The starting design is an antibody Fv modelled against an H-type lectin domain-containing protein from Neisseria. Every structure and binding effect described here is a computational prediction, with no laboratory measurement behind it.

Target sequence: MTLVERFKLFVDAVAAQFKAQEAEIIAIKTAANGGKKEYREVYVPRGSIKFHEGNSNNKWITIPFDVPFSERPMVNVVLDIQDPTIRISYVGNITTEGFDIGINYAPSLNGLWYQAWIVDK

Starting design: VH: QVQLQQPGAEVVKPGASVRLSCKASGYDIKFYYMNWVKQRPGQGLEWIGNIDPDDGKTNHNEKFKSKATLTADTSSSTAYMQLSSLTSDDSAVYYCARSTKYRGPFYYWGQGTTLTVSS VL: DVQMTQSPASLSVSVGETVTITCRASENIYNELAWYQQKQGKSPQLLVYAATKLVAGVPSRFSGSGSGTQYSLKINSLQSEDFGSYYCQHYYKLPLTFGSGTKLEIK

The predicted pose of the binder on its target:
Amino acid sequence: MTLVERFKLFVDAVAAQFKAQEAEIIAIKTAANGGKKEYREVYVPRGSIKFHEGNSNNKWITIPFDVPFSERPMVNVVLDIQDPTIRISYVGNITTEGFDIGINYAPSLNGLWYQAWIVDK
Amino acid sequence: QVQLQQPGAEVVKPGASVRLSCKASGYDIKFYYMNWVKQRPGQGLEWIGNIDPDDGKTNHNEKFKSKATLTADTSSSTAYMQLSSLTSDDSAVYYCARSTKYRGPFYYWGQGTTLTVSS
Amino acid sequence: DVQMTQSPASLSVSVGETVTITCRASENIYNELAWYQQKQGKSPQLLVYAATKLVAGVPSRFSGSGSGTQYSLKINSLQSEDFGSYYCQHYYKLPLTFGSGTKLEIK
Repeated sequence: MTLVERFKLFVDAVAAQFKAQEAEIIAIKTAANGGKKEYREVYVPRGSIKFHEGNSNNKWITIPFDVPFSERPMVNVVLDIQDPTIRISYVGNITTEGFDIGINYAPSLNGLWYQAWIVDK
Repeated sequence: QVQLQQPGAEVVKPGASVRLSCKASGYDIKFYYMNWVKQRPGQGLEWIGNIDPDDGKTNHNEKFKSKATLTADTSSSTAYMQLSSLTSDDSAVYYCARSTKYRGPFYYWGQGTTLTVSS
Repeated sequence: DVQMTQSPASLSVSVGETVTITCRASENIYNELAWYQQKQGKSPQLLVYAATKLVAGVPSRFSGSGSGTQYSLKINSLQSEDFGSYYCQHYYKLPLTFGSGTKLEIK
């Protein structure tokens, strides 16, 4: 096994641990979040992302929710980018079923995190 | 409103093939997987496989890889499952169910097609 | 493949009782677990996803819990409409697999 292969195995193990710890943190935050209903925090990997056809330089995509919200949620997005180049993103068209995000440059995108919840006024 | 419409029943003879349909409405099918699930009478649920309607790529439960062929037509918003070389073991209810391409809980289900294979 | 071991296979219980259904995964599935209810003659309905999140509109007497390889669905104070079959399902990796089911019957 090469050094590169060993690092990949380590990275995979760390990612699995973060996913498990994320589940615990989400449960604690839900109990502490006092005003956020239907809260979820989700990682969407690059391979499941579909870019819209016909874009020249516009890299926008539709991110569906795994389970629909009962009403239109708030959405916050963090991009998972391979390189240190600054990215500009835009979140729009938020519905109970999903949202759109526009990215000014997508080739180094590994995926994205989103948070979504219903504001309890 | 998201709906998945399936025919209620199909009756076919052993050895034949059948194509089951799942017509989607209320959303654009190219952004989601369509999954197929088998349920024999009085038995549990088995995942058959899924399809990405946008590019036609499929994933199968190995048990069903030679039995089931999954296709989709985005222009008619319809997913299809063809079952070949039918036997009595294929008599079951077959559901379609939508999932995202990144996580797999099934919120939207069709009402199921009852397939009866009899001579 | 991830195997889902669901127990019990059946329960005979009265209205007002509390029941717990369990699912064990053969490996860590990182809370990527759903619970479905299926009433006779109908398609399954999603009750719980991400192990603990209740689908909107599902009565609060339902709750999901667990982590790692051990997961549970609890139904407090059973109502007559809760009788039927219950299935867990992981969606952690392919192939997707369901538990064998739990049939919840009156008495």

Numbering runs sequentially along each chain. VH CDR-H3 lies across the target's Pro64 to Pro68 stretch and reaches its Glu97, while CDR-H1 and CDR-H2 gather around target Lys50. VL meets the target near Arg40. Each candidate is compared with the parent sequence, the best design up to that point.

How does VH threonine 100 to valine fare against the target? It is predicted to fare worse. Valine touches target Pro64 and Asp66 just as threonine does, but the pose shifts. VH Lys30 and Asp54 stop packing against target Lys50, and VH Tyr102 leaves target Val42, although new salt bridges form. Threonine's hydroxyl may suit the acidic neighbor better than a methyl group.

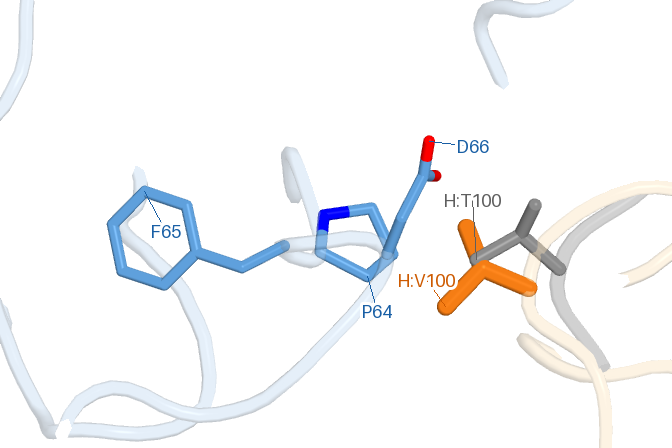
VH threonine 100 to valine, overlaid near target Pro64 and Asp66, with the old side chain gray, the new one orange and the target blue. Dashes in these pictures mark polar contacts in a single prediction; the text follows the consensus of the predictions, so the two can differ.

Is VH phenylalanine 31 to tyrosine an upgrade or a downgrade? The prediction is a sideways move. This CDR-H1 ring still rests on target Lys50 and Thr62 but gives up His52, while VH Tyr102 picks up target Pro45. The added hydroxyl finds no partner, and the parent sequence stays.

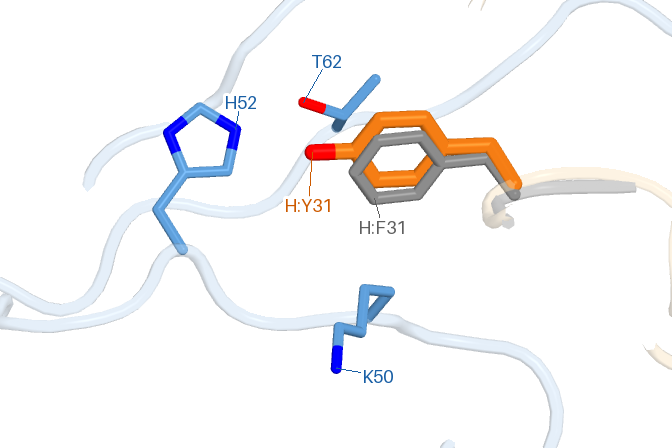
VH phenylalanine 31 to tyrosine, overlaid beside target Lys50, His52 and Thr62.

Would VH arginine 103 to phenylalanine, together with VL tyrosine 49 to serine, bind more weakly or more strongly? Far more weakly, the prediction says. In the parent sequence, Arg103 of CDR-H3 lies against target Asp66, and framework Tyr49 contacts target Arg40 and Val67. The candidate has no reliable pose, and the blame cannot be divided between its substitutions.

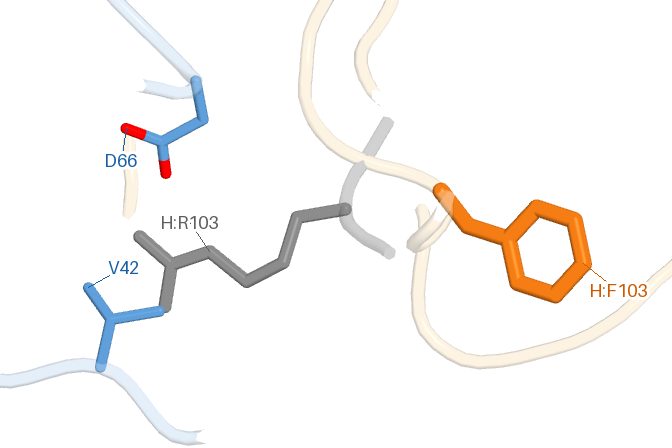
VH arginine 103 to phenylalanine, placed on the parent's pose near target Val42 and Asp66.

How does VL tyrosine 49 to arginine fare? Far worse in the model, with no convincing pose. The tyrosine hydrogen-bonds to target Arg40 and packs against both it and Val67. Arginine removes that ring and would put one positive charge beside another, a plausible source of trouble.

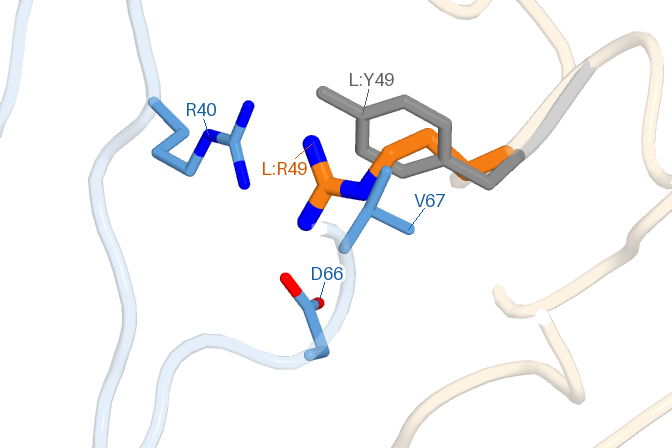
VL tyrosine 49 to arginine, placed on the parent's pose near target Arg40, Asp66 and Val67.

Is VH phenylalanine 31 to tyrosine plus VH arginine 103 to alanine a step up or down? A predicted step up, and both substitutions enter the parent sequence. Tyr31 keeps all of phenylalanine's contacts and adds a hydrogen bond to target His52. Ala103 only grazes target Asp66, while VH Tyr102 now packs against Asp66 and Pro45. Since Tyr31 alone was neutral, trimming the arginine may help Tyr102 settle, but alanine is not tested by itself.

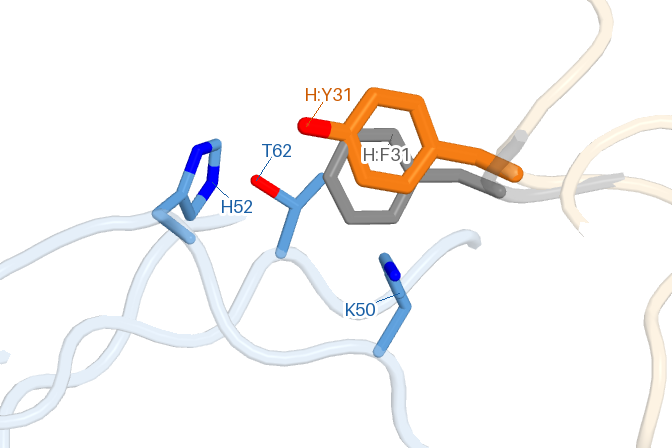
VH phenylalanine 31 to tyrosine beside target Lys50, His52 and Thr62.

Would VH lysine 101 to proline weaken or strengthen binding? It is expected to weaken it. Lysine leans on target Ser48, whereas proline just brushes Ser48, Lys50 and Pro64. Despite some new contacts, neighboring VH Tyr102 loses target Val42 and its hydrogen bond to the Asp66 backbone. Proline's constrained backbone may bend CDR-H3 out of its preferred shape.

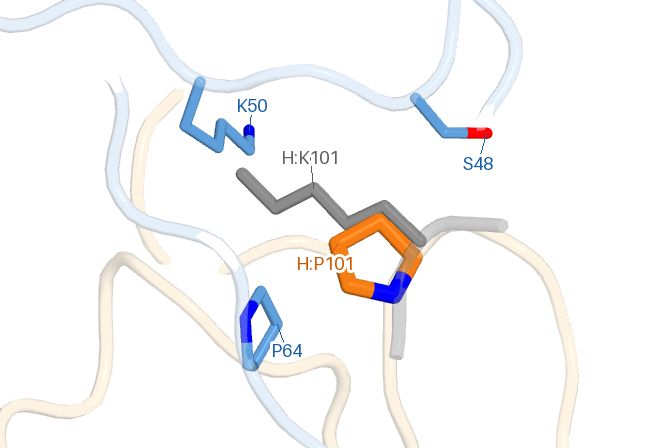
VH lysine 101 to proline near target Ser48, Lys50 and Pro64.

How does VH arginine 98 to glutamate compare with the parent sequence? It is predicted to do far worse. Arg98, at the base of CDR-H3, forms a salt bridge with target Glu97. Reversing its charge probably turns attraction into repulsion, and no dependable pose emerges.

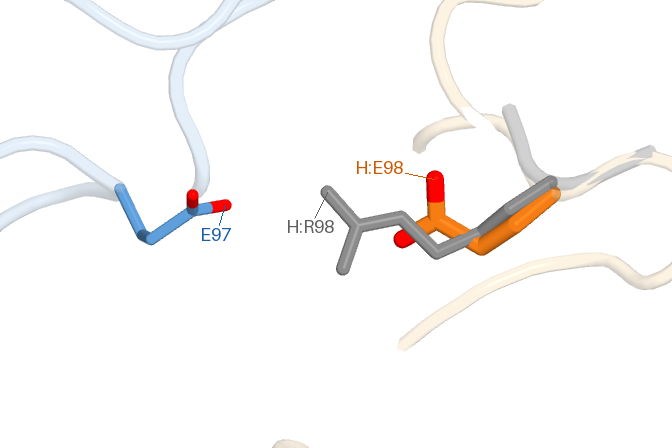
VH arginine 98 to glutamate, placed on the parent's pose by target Glu97.

Upgrade or downgrade for VH tyrosine 102 to asparagine? A large predicted downgrade. The tyrosine nestles among target Val42, Val44, Pro45, Pro64 and Asp66, hydrogen-bonding to Tyr114 and to the backbone of Pro64 and Asp66. Asparagine manages only a hydrogen bond to the target's Tyr43 backbone, and the pose moves. It seems too small and polar for this largely hydrophobic patch.

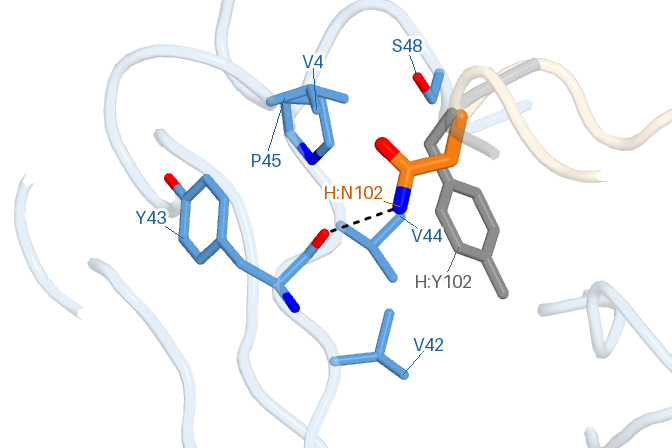
VH tyrosine 102 to asparagine, overlaid near target Val42, Tyr43, Val44 and Pro45.

Would VH tyrosine 107 to histidine bind less tightly or more? Much less tightly, by prediction, and without a trustworthy pose. This CDR-H3 tyrosine covers target Val67 and Pro68, two nonpolar loop residues that a smaller, more polar ring probably covers poorly.

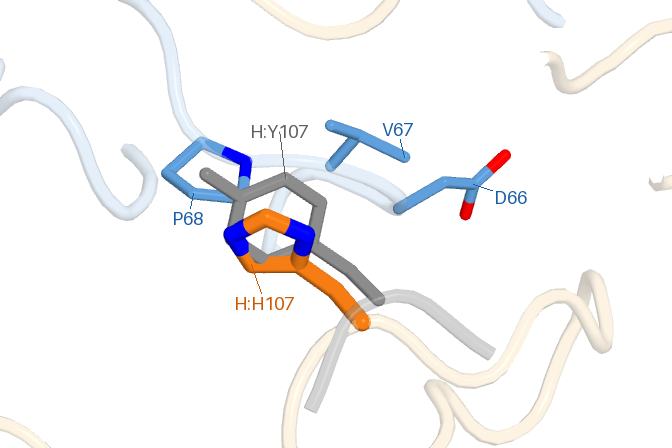
VH tyrosine 107 to histidine near target Asp66, Val67 and Pro68.

How does VH threonine 100 to valine fare alongside VH tyrosine 107 to glutamine? Far worse, as computed, with no pose to rely on. The pair alters the contact with target Pro64 and Asp66 and removes the ring over Val67 and Pro68. Valine already hurt in an earlier background, so glutamine's share is uncertain.

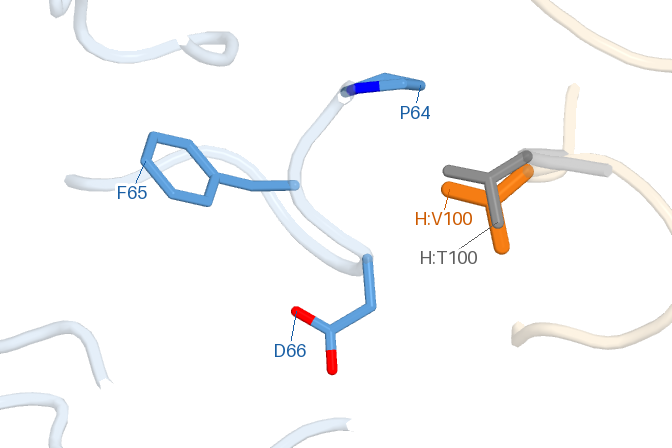
VH threonine 100 to valine, placed on the parent's pose near target Pro64, Phe65 and Asp66.

Is VH tyrosine 108 to tryptophan a gain or a loss? A large predicted loss. At the end of CDR-H3, tyrosine packs on target Pro68 and hydrogen-bonds to Glu97, while tryptophan hardly reaches either. VH Tyr102 also loses its hold on target Asp66. The bulkier ring lacks the hydroxyl and apparently fits less well.

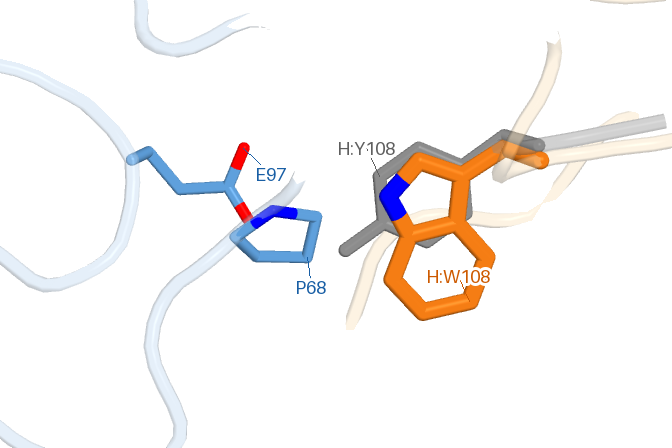
VH tyrosine 108 to tryptophan beside target Pro68 and Glu97.

Would VL alanine 56 to valine make binding weaker or stronger? Much weaker, the model suggests. This CDR-L2 alanine skims target Glu38 and Ser70. Valine packs against both, yet VH Tyr102 loses target Pro45. Extra contact need not help: hydrophobic bulk against these polar residues may nudge the rest of the interface out of place.

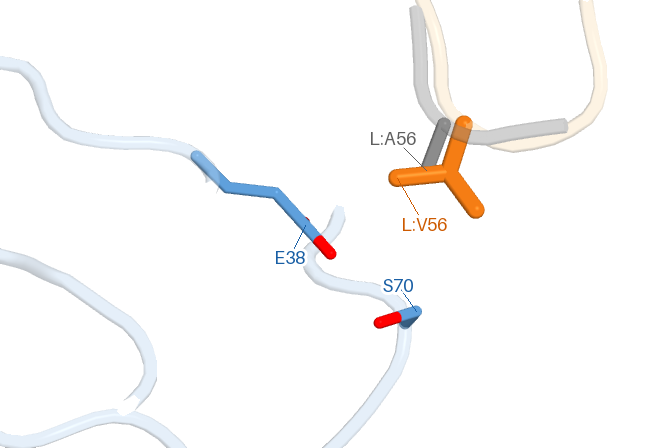
VL alanine 56 to valine, overlaid near target Glu38 and Ser70.

How does VL tyrosine 30 to arginine fare? It is predicted to fare better and joins the parent sequence. Neither side chain at this CDR-L1 position touches the target consistently, so the contacts leave the gain unexplained.

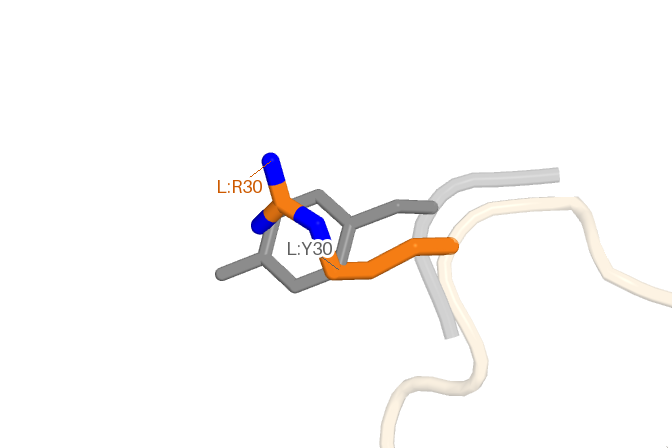
VL tyrosine 30 to arginine, with no target residue close enough to draw.

Is VH tyrosine 102 to isoleucine an upgrade or a downgrade? A steep downgrade in the prediction. Isoleucine keeps none of tyrosine's packing or hydrogen bonds, and VH Lys101 and VL Lys53 lose their packing on target Ser48 and Arg40, respectively. Hydrophobicity alone seems insufficient without the ring's reach and its hydroxyl.

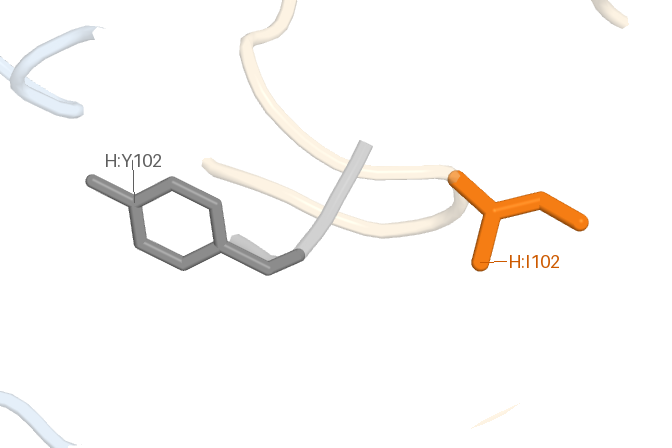
VH tyrosine 102 to isoleucine, overlaid, with no target residue close enough to draw.

Would VH lysine 30 to threonine bind more weakly or more strongly? More strongly, by prediction, and it is carried forward. This CDR-H1 lysine no longer has a steady target contact in the parent sequence. Threonine packs against target Lys50 and hydrogen-bonds to it, and VH Thr100 gains packing on target Asp66. A short, neutral hydrogen-bond partner plausibly suits Lys50 better than another positive charge.

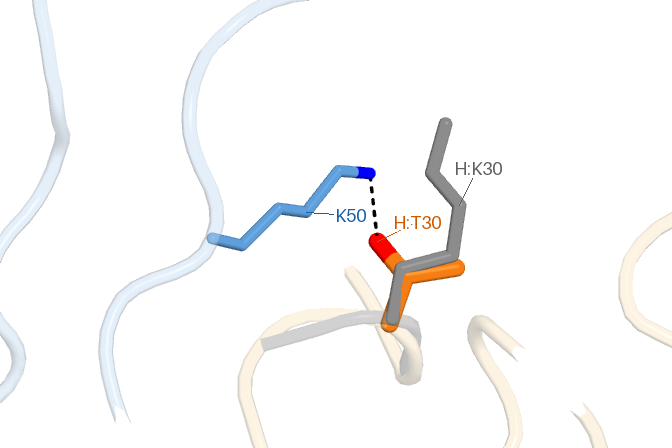
VH lysine 30 to threonine, overlaid beside target Lys50.

How does VH tyrosine 102 to phenylalanine fare together with VL lysine 53 to arginine? Far worse, according to the model. Phenylalanine touches only target Pro45 and Ser48, with none of tyrosine's hydrogen bonds. In CDR-L2, arginine keeps lysine's packing on target Arg40 but loses the hydrogen bond to the Tyr39 backbone. The missing hydroxyl is a natural suspect, though neither substitution is isolated.

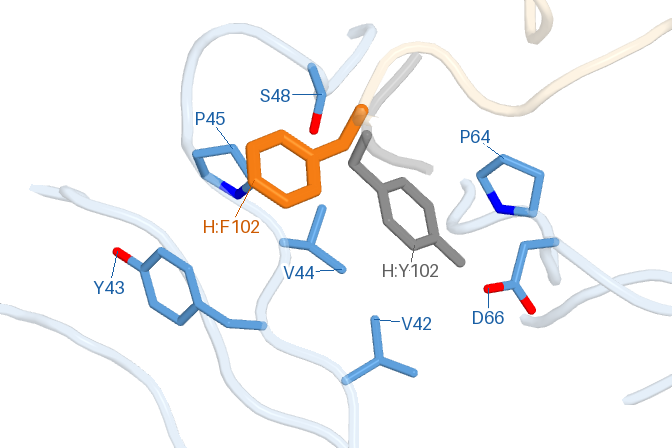
VH tyrosine 102 to phenylalanine among target Val42, Val44, Pro45, Ser48, Pro64 and Asp66.

The best design overall carries VH Thr30, Tyr31 and Ala103, plus VL Arg30. It is predicted to bind far better than the starting design, with a confidently modelled interface.

Final design: VH: QVQLQQPGAEVVKPGASVRLSCKASGYDITYYYMNWVKQRPGQGLEWIGNIDPDDGKTNHNEKFKSKATLTADTSSSTAYMQLSSLTSDDSAVYYCARSTKYAGPFYYWGQGTTLTVSS VL: DVQMTQSPASLSVSVGETVTITCRASENIRNELAWYQQKQGKSPQLLVYAATKLVAGVPSRFSGSGSGTQYSLKINSLQSEDFGSYYCQHYYKLPLTFGSGTKLEIK

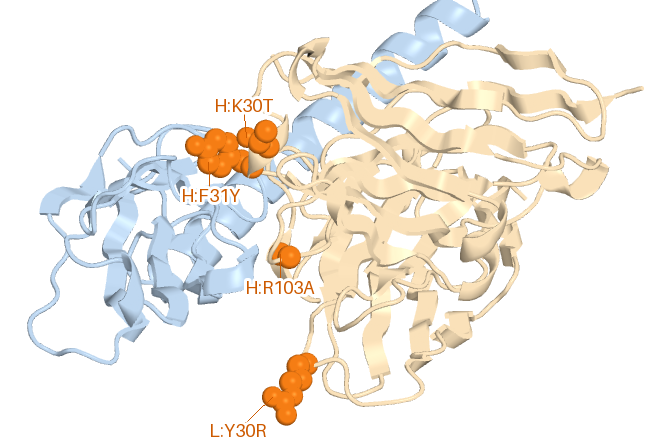
The whole final complex, with the target pale blue, the binder pale orange and the side chains that differ from the start as orange spheres.

For this target, the predictions favor an interface built around VH Tyr102, whose ring covers the patch of target Val42, Val44, Pro45 and Pro64 while the residue hydrogen-bonds to the target's backbone and Tyr114. They also favor tyrosines at VH 107 and 108 over the target's Val67 and Pro68, a positive VH Arg98 opposite target Glu97, and VL Tyr49 beside target Arg40. Near target Lys50, the preferred set is a small polar VH Thr30, an aromatic VH 31 and the acidic VH Asp54. Alanine at VH 103 is favored in combination with Tyr31, and arginine at VL 30 for reasons unknown.

The predictions argue against placing like charges opposite target Arg40, Lys50 or Glu97, replacing the interface tyrosines, putting valine at VH 100 or proline at VH 101, and adding bulk at VL 56.